User: Which surface of the target does this minibinder cover? The target is an N-acetyltransferase domain-containing protein.

Target sequence: MEQIQELESARLRLRPWRDTDLAEFAAMCADPQVMRYFPKSLSRLESASVIGRFRGHFAEHGYGFWAVERKDTGAFIGFTGLSQIGFKAHFAPAVEIGWRLDPKHWGVGYASEAAWAVLRCAFDRLALDQVVSFTTEANVPSQKVMQAIGMQRDMAGDFEHPGLEPGHPLSKHVLYRISRAQWLETLHG

Starting binder: MDLEKLKKTNPKEYKEVLADFAEELLKELEEEGNYSFAYFIRHASNDTLPEVYKEWVKEKKRKRRRR

Reply: It mainly covers the target's helical stretch from R44 to A59, plus nearby D19 and L22. That surface offers hydrophobic L45, small residues such as S49, G52 and G56, and positive charges at R44, R53 and R55. The binder meets it with helices 3 and 4. None of these binders has been made or tested, so all structures and binding effects are predictions.

User: Is predicted binding better after the binder mutations S36F+D47N+E51M+E55K, or not?

Reply: Not. It's predicted to be far worse, so the starting design remains the parent, the best so far and the base for further mutations. In the parent's helix 4, E51 and E55 form salt bridges with target R55 and R44, and D47 rests against target G56. Binder S36 only grazes target K40.

The mutant cannot be placed reliably on the target. Removing both bridging glutamates and putting a lysine near target R44 is a plausible cause, though this design isolates no mutation.

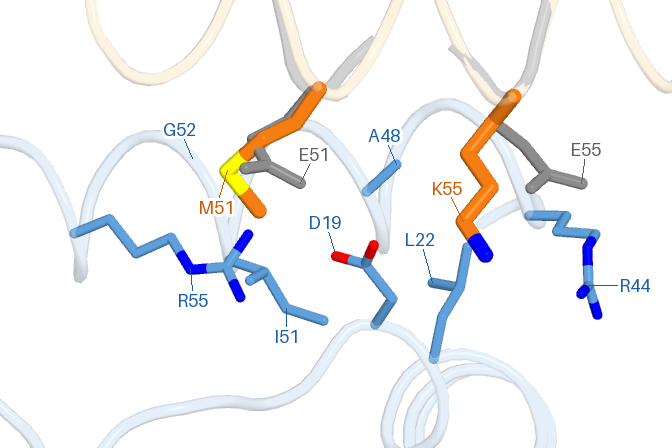
E55K and E51M laid onto the parent's pose near target D19, L22, R44 and R55, with old side chains gray, new ones orange and target residues blue. In every panel, a dashed line is a polar contact in that particular model; some don't hold up in repeat predictions, and the text doesn't count them.

User: Choose one label for D47Y: beneficial, detrimental, or neutral.

Reply: Beneficial, with a large predicted gain. Binder D47 touches only target G56, whereas Y47 lies across R55, G56 and A59. Glycine has no side chain, so a broad ring can probably settle close to the helix there and cover surface that a short aspartate cannot reach.

Elsewhere, binder V52 gains contact with target L45, binder T48 loses target G52, and binder R62 is no longer close to the like charge of target R44. This design becomes the parent.

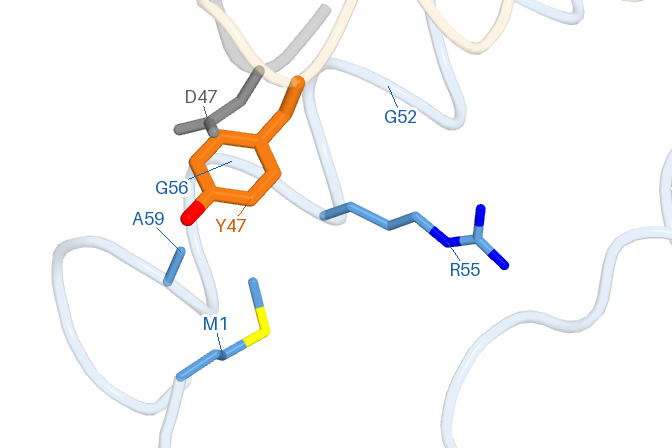
D47Y with target G52, R55, G56 and A59.

User: Is binding gained or reduced with S36E+T48V+E59Q?

Reply: Gained, according to the prediction, and all three mutations carry forward. In binder helix 4, T48 touches target S49, while V48 also reaches G52 and R53. Valine swaps threonine's hydroxyl for a methyl group, which may suit this close fit between helices.

Binder position 36 still only brushes target K40, Q59 keeps the contact E59 makes with target L45, and binder R62 returns to the vicinity of target R44. The clearest packing change is at position 48, but the gain belongs to the group.

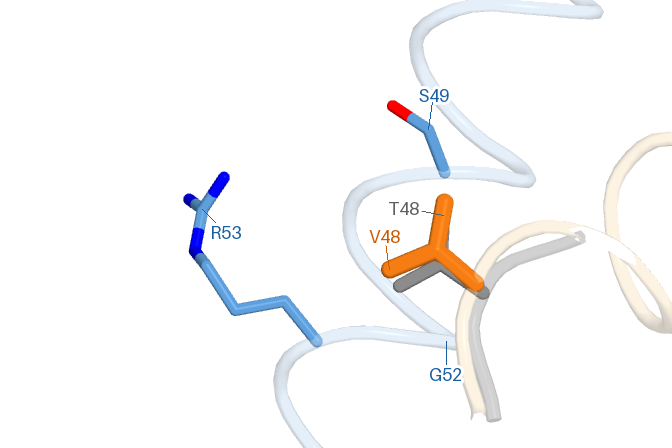
T48V with target S49, G52 and R53.

User: Is F40E expected to increase the affinity of the binder for the target?

Reply: Yes, an increase is expected. In the parent, F40 on helix 3 leans on target S49. E40 gives up that contact and forms a salt bridge with target R53. A complementary charge beside this arginine appears to be worth more than a ring against a small polar serine. E40 joins the parent.

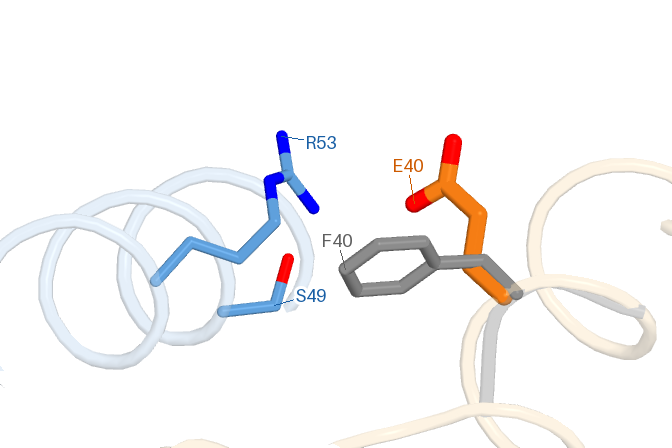
F40E with target S49 and R53.

User: Is binding better after E23K, or not?

Reply: Not better; it's predicted to be about the same. Position 23 is on binder helix 2, and neither glutamate nor lysine makes a lasting target contact there, which probably explains why reversing the charge matters so little. The parent keeps E23.

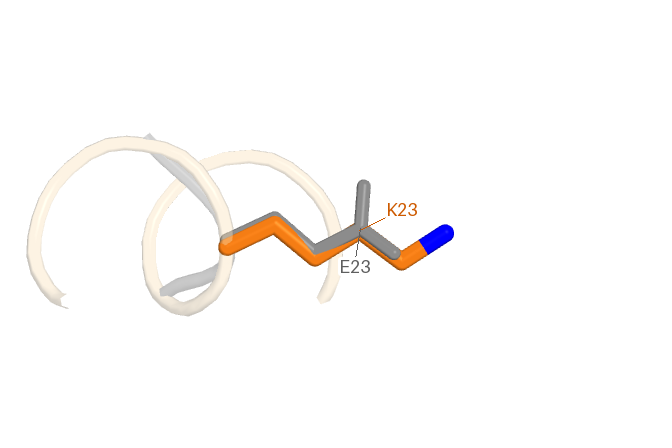
E23K, with no target residue near enough to draw.

User: Is K61A beneficial, detrimental, or neutral?

Reply: Neutral, by prediction. Although binder helix 4 supplies much of the interface, neither K61 nor A61 consistently touches the target. Shortening this side chain seems to remove nothing the interface uses, and the parent stays as it is.

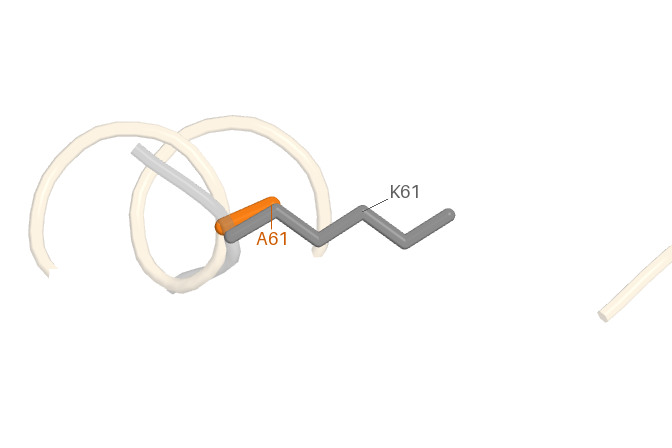
K61A, with no target residue within drawing range.

User: Is binding gained or reduced with E36D+Y47D+E51Y?

Reply: Reduced, and sharply, in the prediction. Binder D47 keeps target G56 but loses the tyrosine's contacts with R55 and A59. Binder Y51 still lies against target G52 and R55, but has neither the glutamate's salt bridge to R55 nor its like-charge approach to D19. Binder position 36 skims target K40 either way.

Undoing the favorable D47Y probably accounts for much of the loss, though the other mutations may contribute. None is kept.

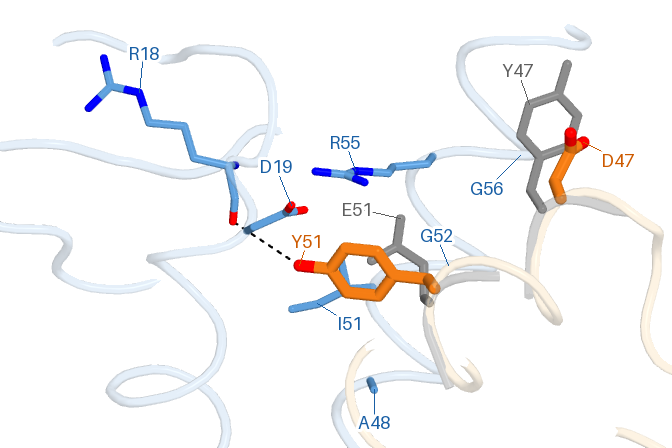
E51Y and Y47D with target D19, G52, R55 and G56.

User: Is A22L+Y47E+V48D+V52F expected to increase affinity?

Reply: No; a large decrease is expected, and the parent stands. Its Y47 covers target R55, G56 and A59, its V48 meets S49, G52 and R53, and its V52 meets L45, A48 and S49. Binder A22, on helix 2, has no stable contact.

The mutant has no dependable bound arrangement, so its contacts are unknown. Losing the ring, burying a charge at position 48 and crowding position 52 could each spoil the fit.

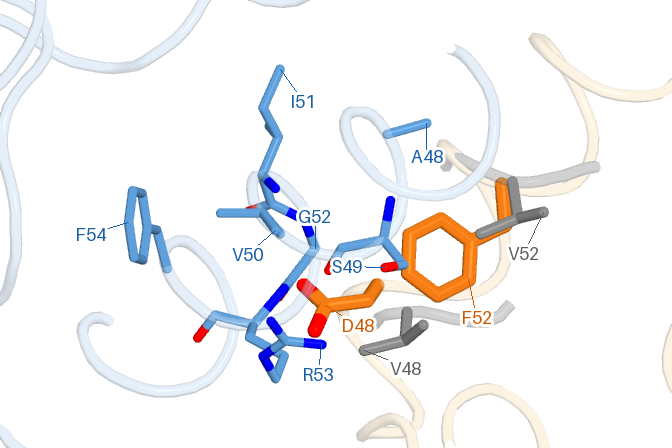
V52F and V48D laid onto the parent's pose near target A48, S49, G52 and R53.

User: Is binding better after E30K, or not?

Reply: Not better; computed binding is essentially unchanged. This charge reversal is on binder helix 2, where neither E30 nor K30 holds a contact with the target. It is not carried forward.

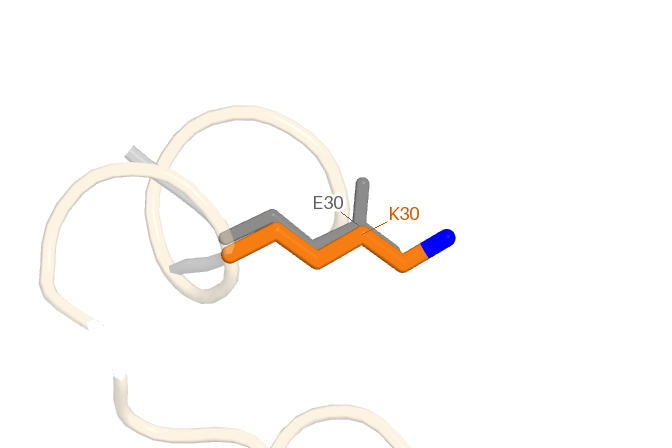
E30K, with no target residue close enough to show.

User: Which label fits K7Q: beneficial, detrimental, or neutral?

Reply: Neutral is the prediction. Binder K7, on helix 1, has no regular partner on the target, and glutamine finds none either. Its charge appears unimportant to the interface, and the parent keeps K7.

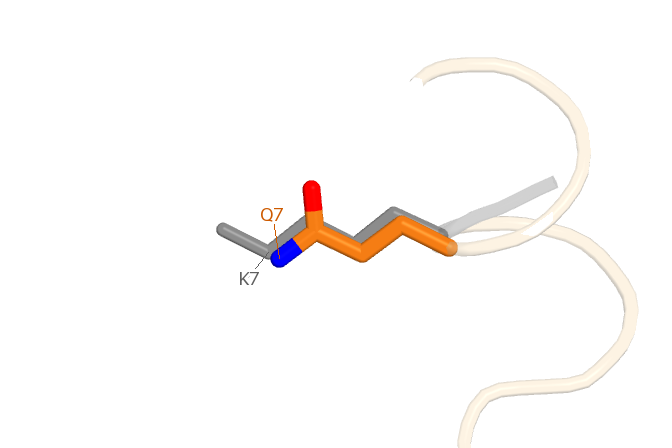
K7Q, with no target residue near enough to appear.

User: Is binding gained or reduced with E55K alone?

Reply: Reduced, by a large predicted margin. Binder E55 nestles against target L22, R44 and L45 and forms a salt bridge with R44. With K55, no trustworthy placement emerges. The likely reason is that attraction to the arginine turns into repulsion.

This mutation alone could therefore be enough to explain the predicted loss with S36F+D47N+E51M+E55K. The parent keeps E55.

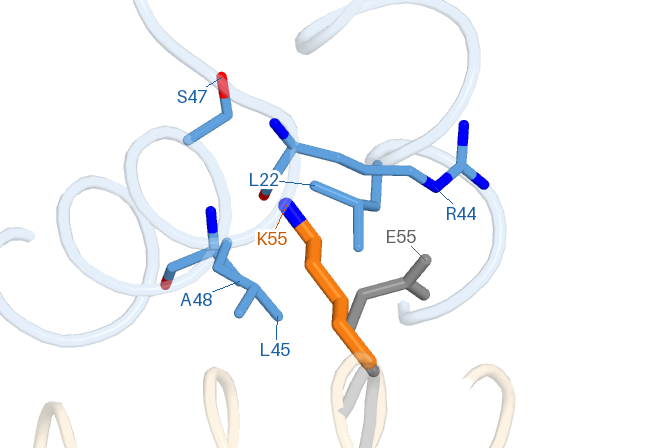
E55K laid onto the parent's pose near target L22, R44 and L45.

User: Is K5E+Y47D+E51Y expected to raise affinity?

Reply: No; a large decrease is expected. Binder D47 only grazes target G52, in place of the tyrosine's spread over R55, G56 and A59. Binder Y51 touches target G52 and R55 without the salt bridge, and position 5 on helix 1 has no steady contact before or after.

Both designs containing Y47D+E51Y fare badly in prediction, which points to that pair more than to the accompanying mutation. The parent is unchanged.

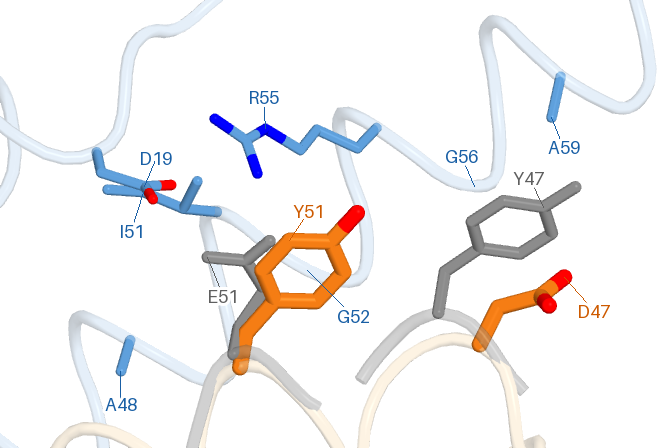
E51Y and Y47D with target G52, R55, G56 and A59.

User: Is binding better after L25I+N34S+E51R+E55L, or not?

Reply: Not. It's predicted to be much worse, and nothing is kept. In the parent, L25 on helix 2 lightly touches target L45, loop residue N34 brushes target K40 and E46, and E51 and E55 pair with target R55 and R44.

The mutant's placement is too uncertain to read contacts from. Still, leucine cannot replace the salt bridge to target R44, and binder R51 would bring positive charge near target R55. Either could contribute.

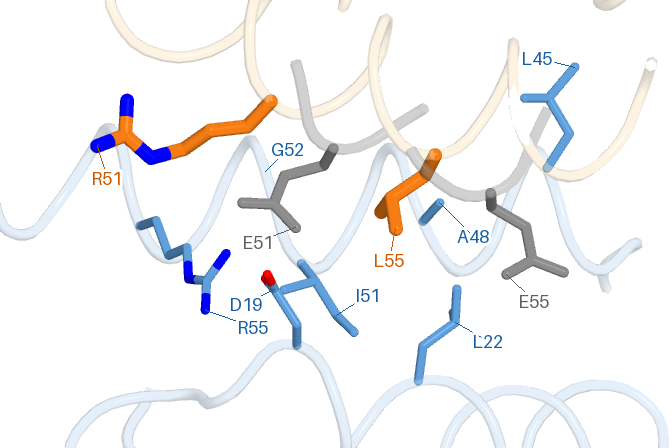
E55L and E51R with target D19, L22, L45 and R55.

User: Choose one label for E4D+E16K+P50H+E51A: beneficial, detrimental, or neutral.

Reply: Beneficial in the prediction, and all four mutations enter the parent. Binder A51 only skims target A48 and G52, giving up the salt bridge to R55 but also the like-charge approach to D19. Binder K54 is no longer close to target R55 either. However, binder D4 on helix 1 now sits near target D19, a like-charge pairing that E4 lacks.

Binder positions 16 and 50 make no lasting target contact in either form, although replacing proline might steady helix 4. These mixed changes don't clearly explain the gain, and no single mutation can take the credit.

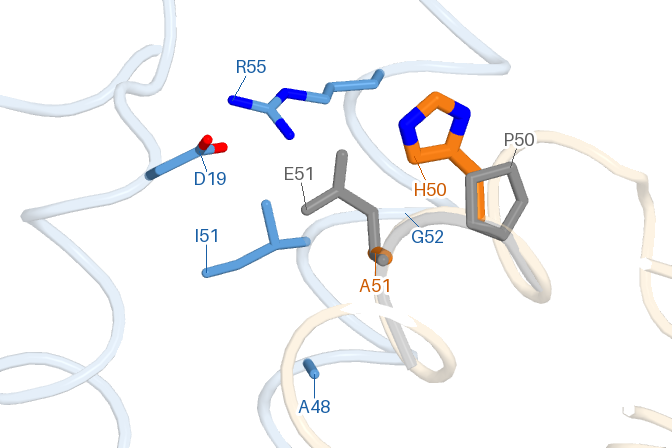
E51A and P50H with target D19, A48, G52 and R55.

User: Is binding gained or reduced with E36W+V48F+A51G+V52I?

Reply: Reduced; the predicted drop is large, so the parent stays. Its V48 and V52 fit against the target helix around S49, while its E36 and A51 make only glancing contacts.

No reliable pose shows where the new side chains go. Phenylalanine and isoleucine may overfill the valine sites, and glycine may loosen binder helix 4, but their effects cannot be separated from each other or from the tryptophan's.

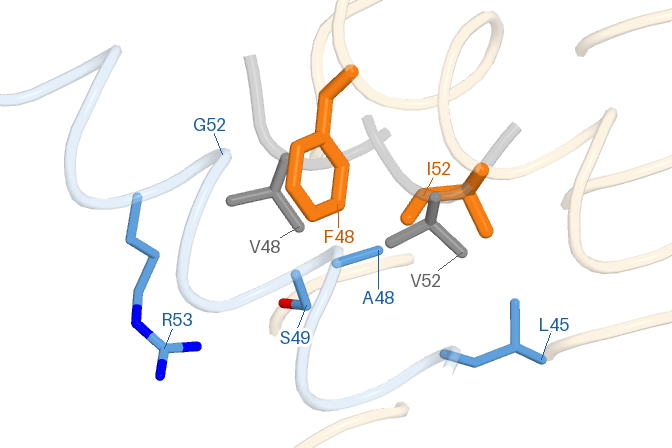
V48F and V52I with target L45, A48, S49, G52 and R53.

User: Is E23K+L26T+H43N+A51D expected to increase affinity?

Reply: No; essentially no change is expected. Unlike the lightly touching alanine, binder D51 presses against target G52 and R55 and forms a salt bridge with R55, but it also approaches negative D19. Meanwhile, binder Y47 loses target R55 and binder V52 loses target L45. Binder positions 23, 26 and 43 have no stable contacts before or after. The gains and losses may cancel, and these mutations are not kept.

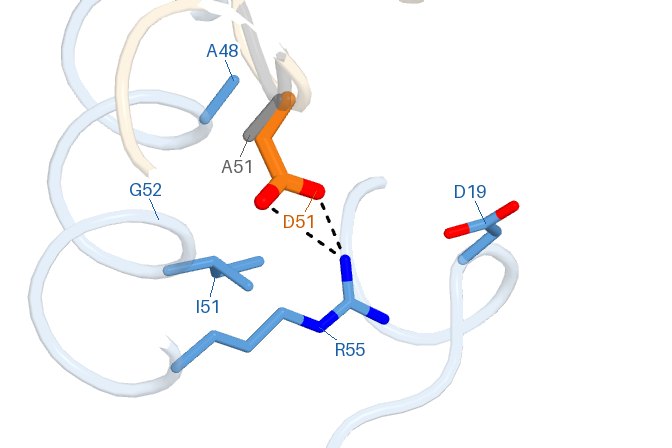
A51D with target D19, A48, G52 and R55.

User: Which design is best overall, and what does this target want from a binder?

Reply: The best combines E4D+E16K+S36E+F40E+D47Y+T48V+P50H+E51A+E59Q. It is predicted to bind far better than the start, with a confidently modelled interface.

Final binder: MDLDKLKKTNPKEYKKVLADFAEELLKELEEEGNYEFAYEIRHASNYVLHAVYKEWVKQKKRKRRRR

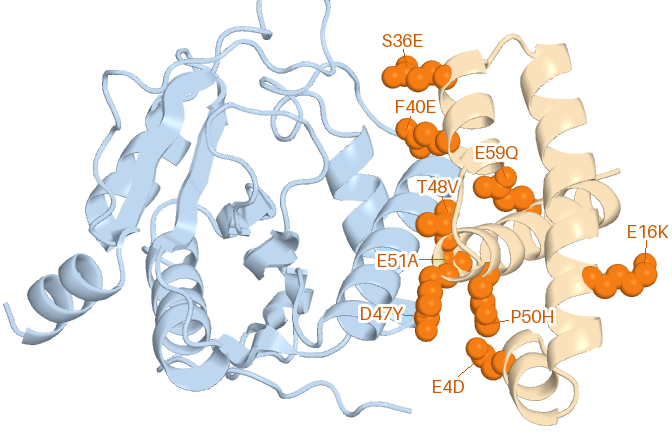
The whole final complex, with the target pale blue, the binder pale orange and side chains that differ from the start as orange spheres.

The predictions favor close packing along the target helix, flanked by acidic side chains that meet its arginines. Single mutations give the strongest evidence: binder position 47 favors tyrosine over target R55, G56 and A59, position 55 favors glutamate beside target R44, and position 40 favors glutamate beside target R53.

Grouped mutations suggest compact hydrophobic side chains such as valine at binder positions 48 and 52. Position 51, between target D19 and R55, accommodates alanine or an acidic residue and needs no salt bridge. Binder F37, W56 and Q59 surround target L45, and binder K54 pairs with target D19, though F37, K54 and W56 are never varied.

The predictions argue against lysine at binder position 55 and against trading Y47 for an acidic residue. Less certainly, they disfavor charge at position 48 and extra bulk at 48 or 52. Changing only a charge away from the interface brings no predicted benefit.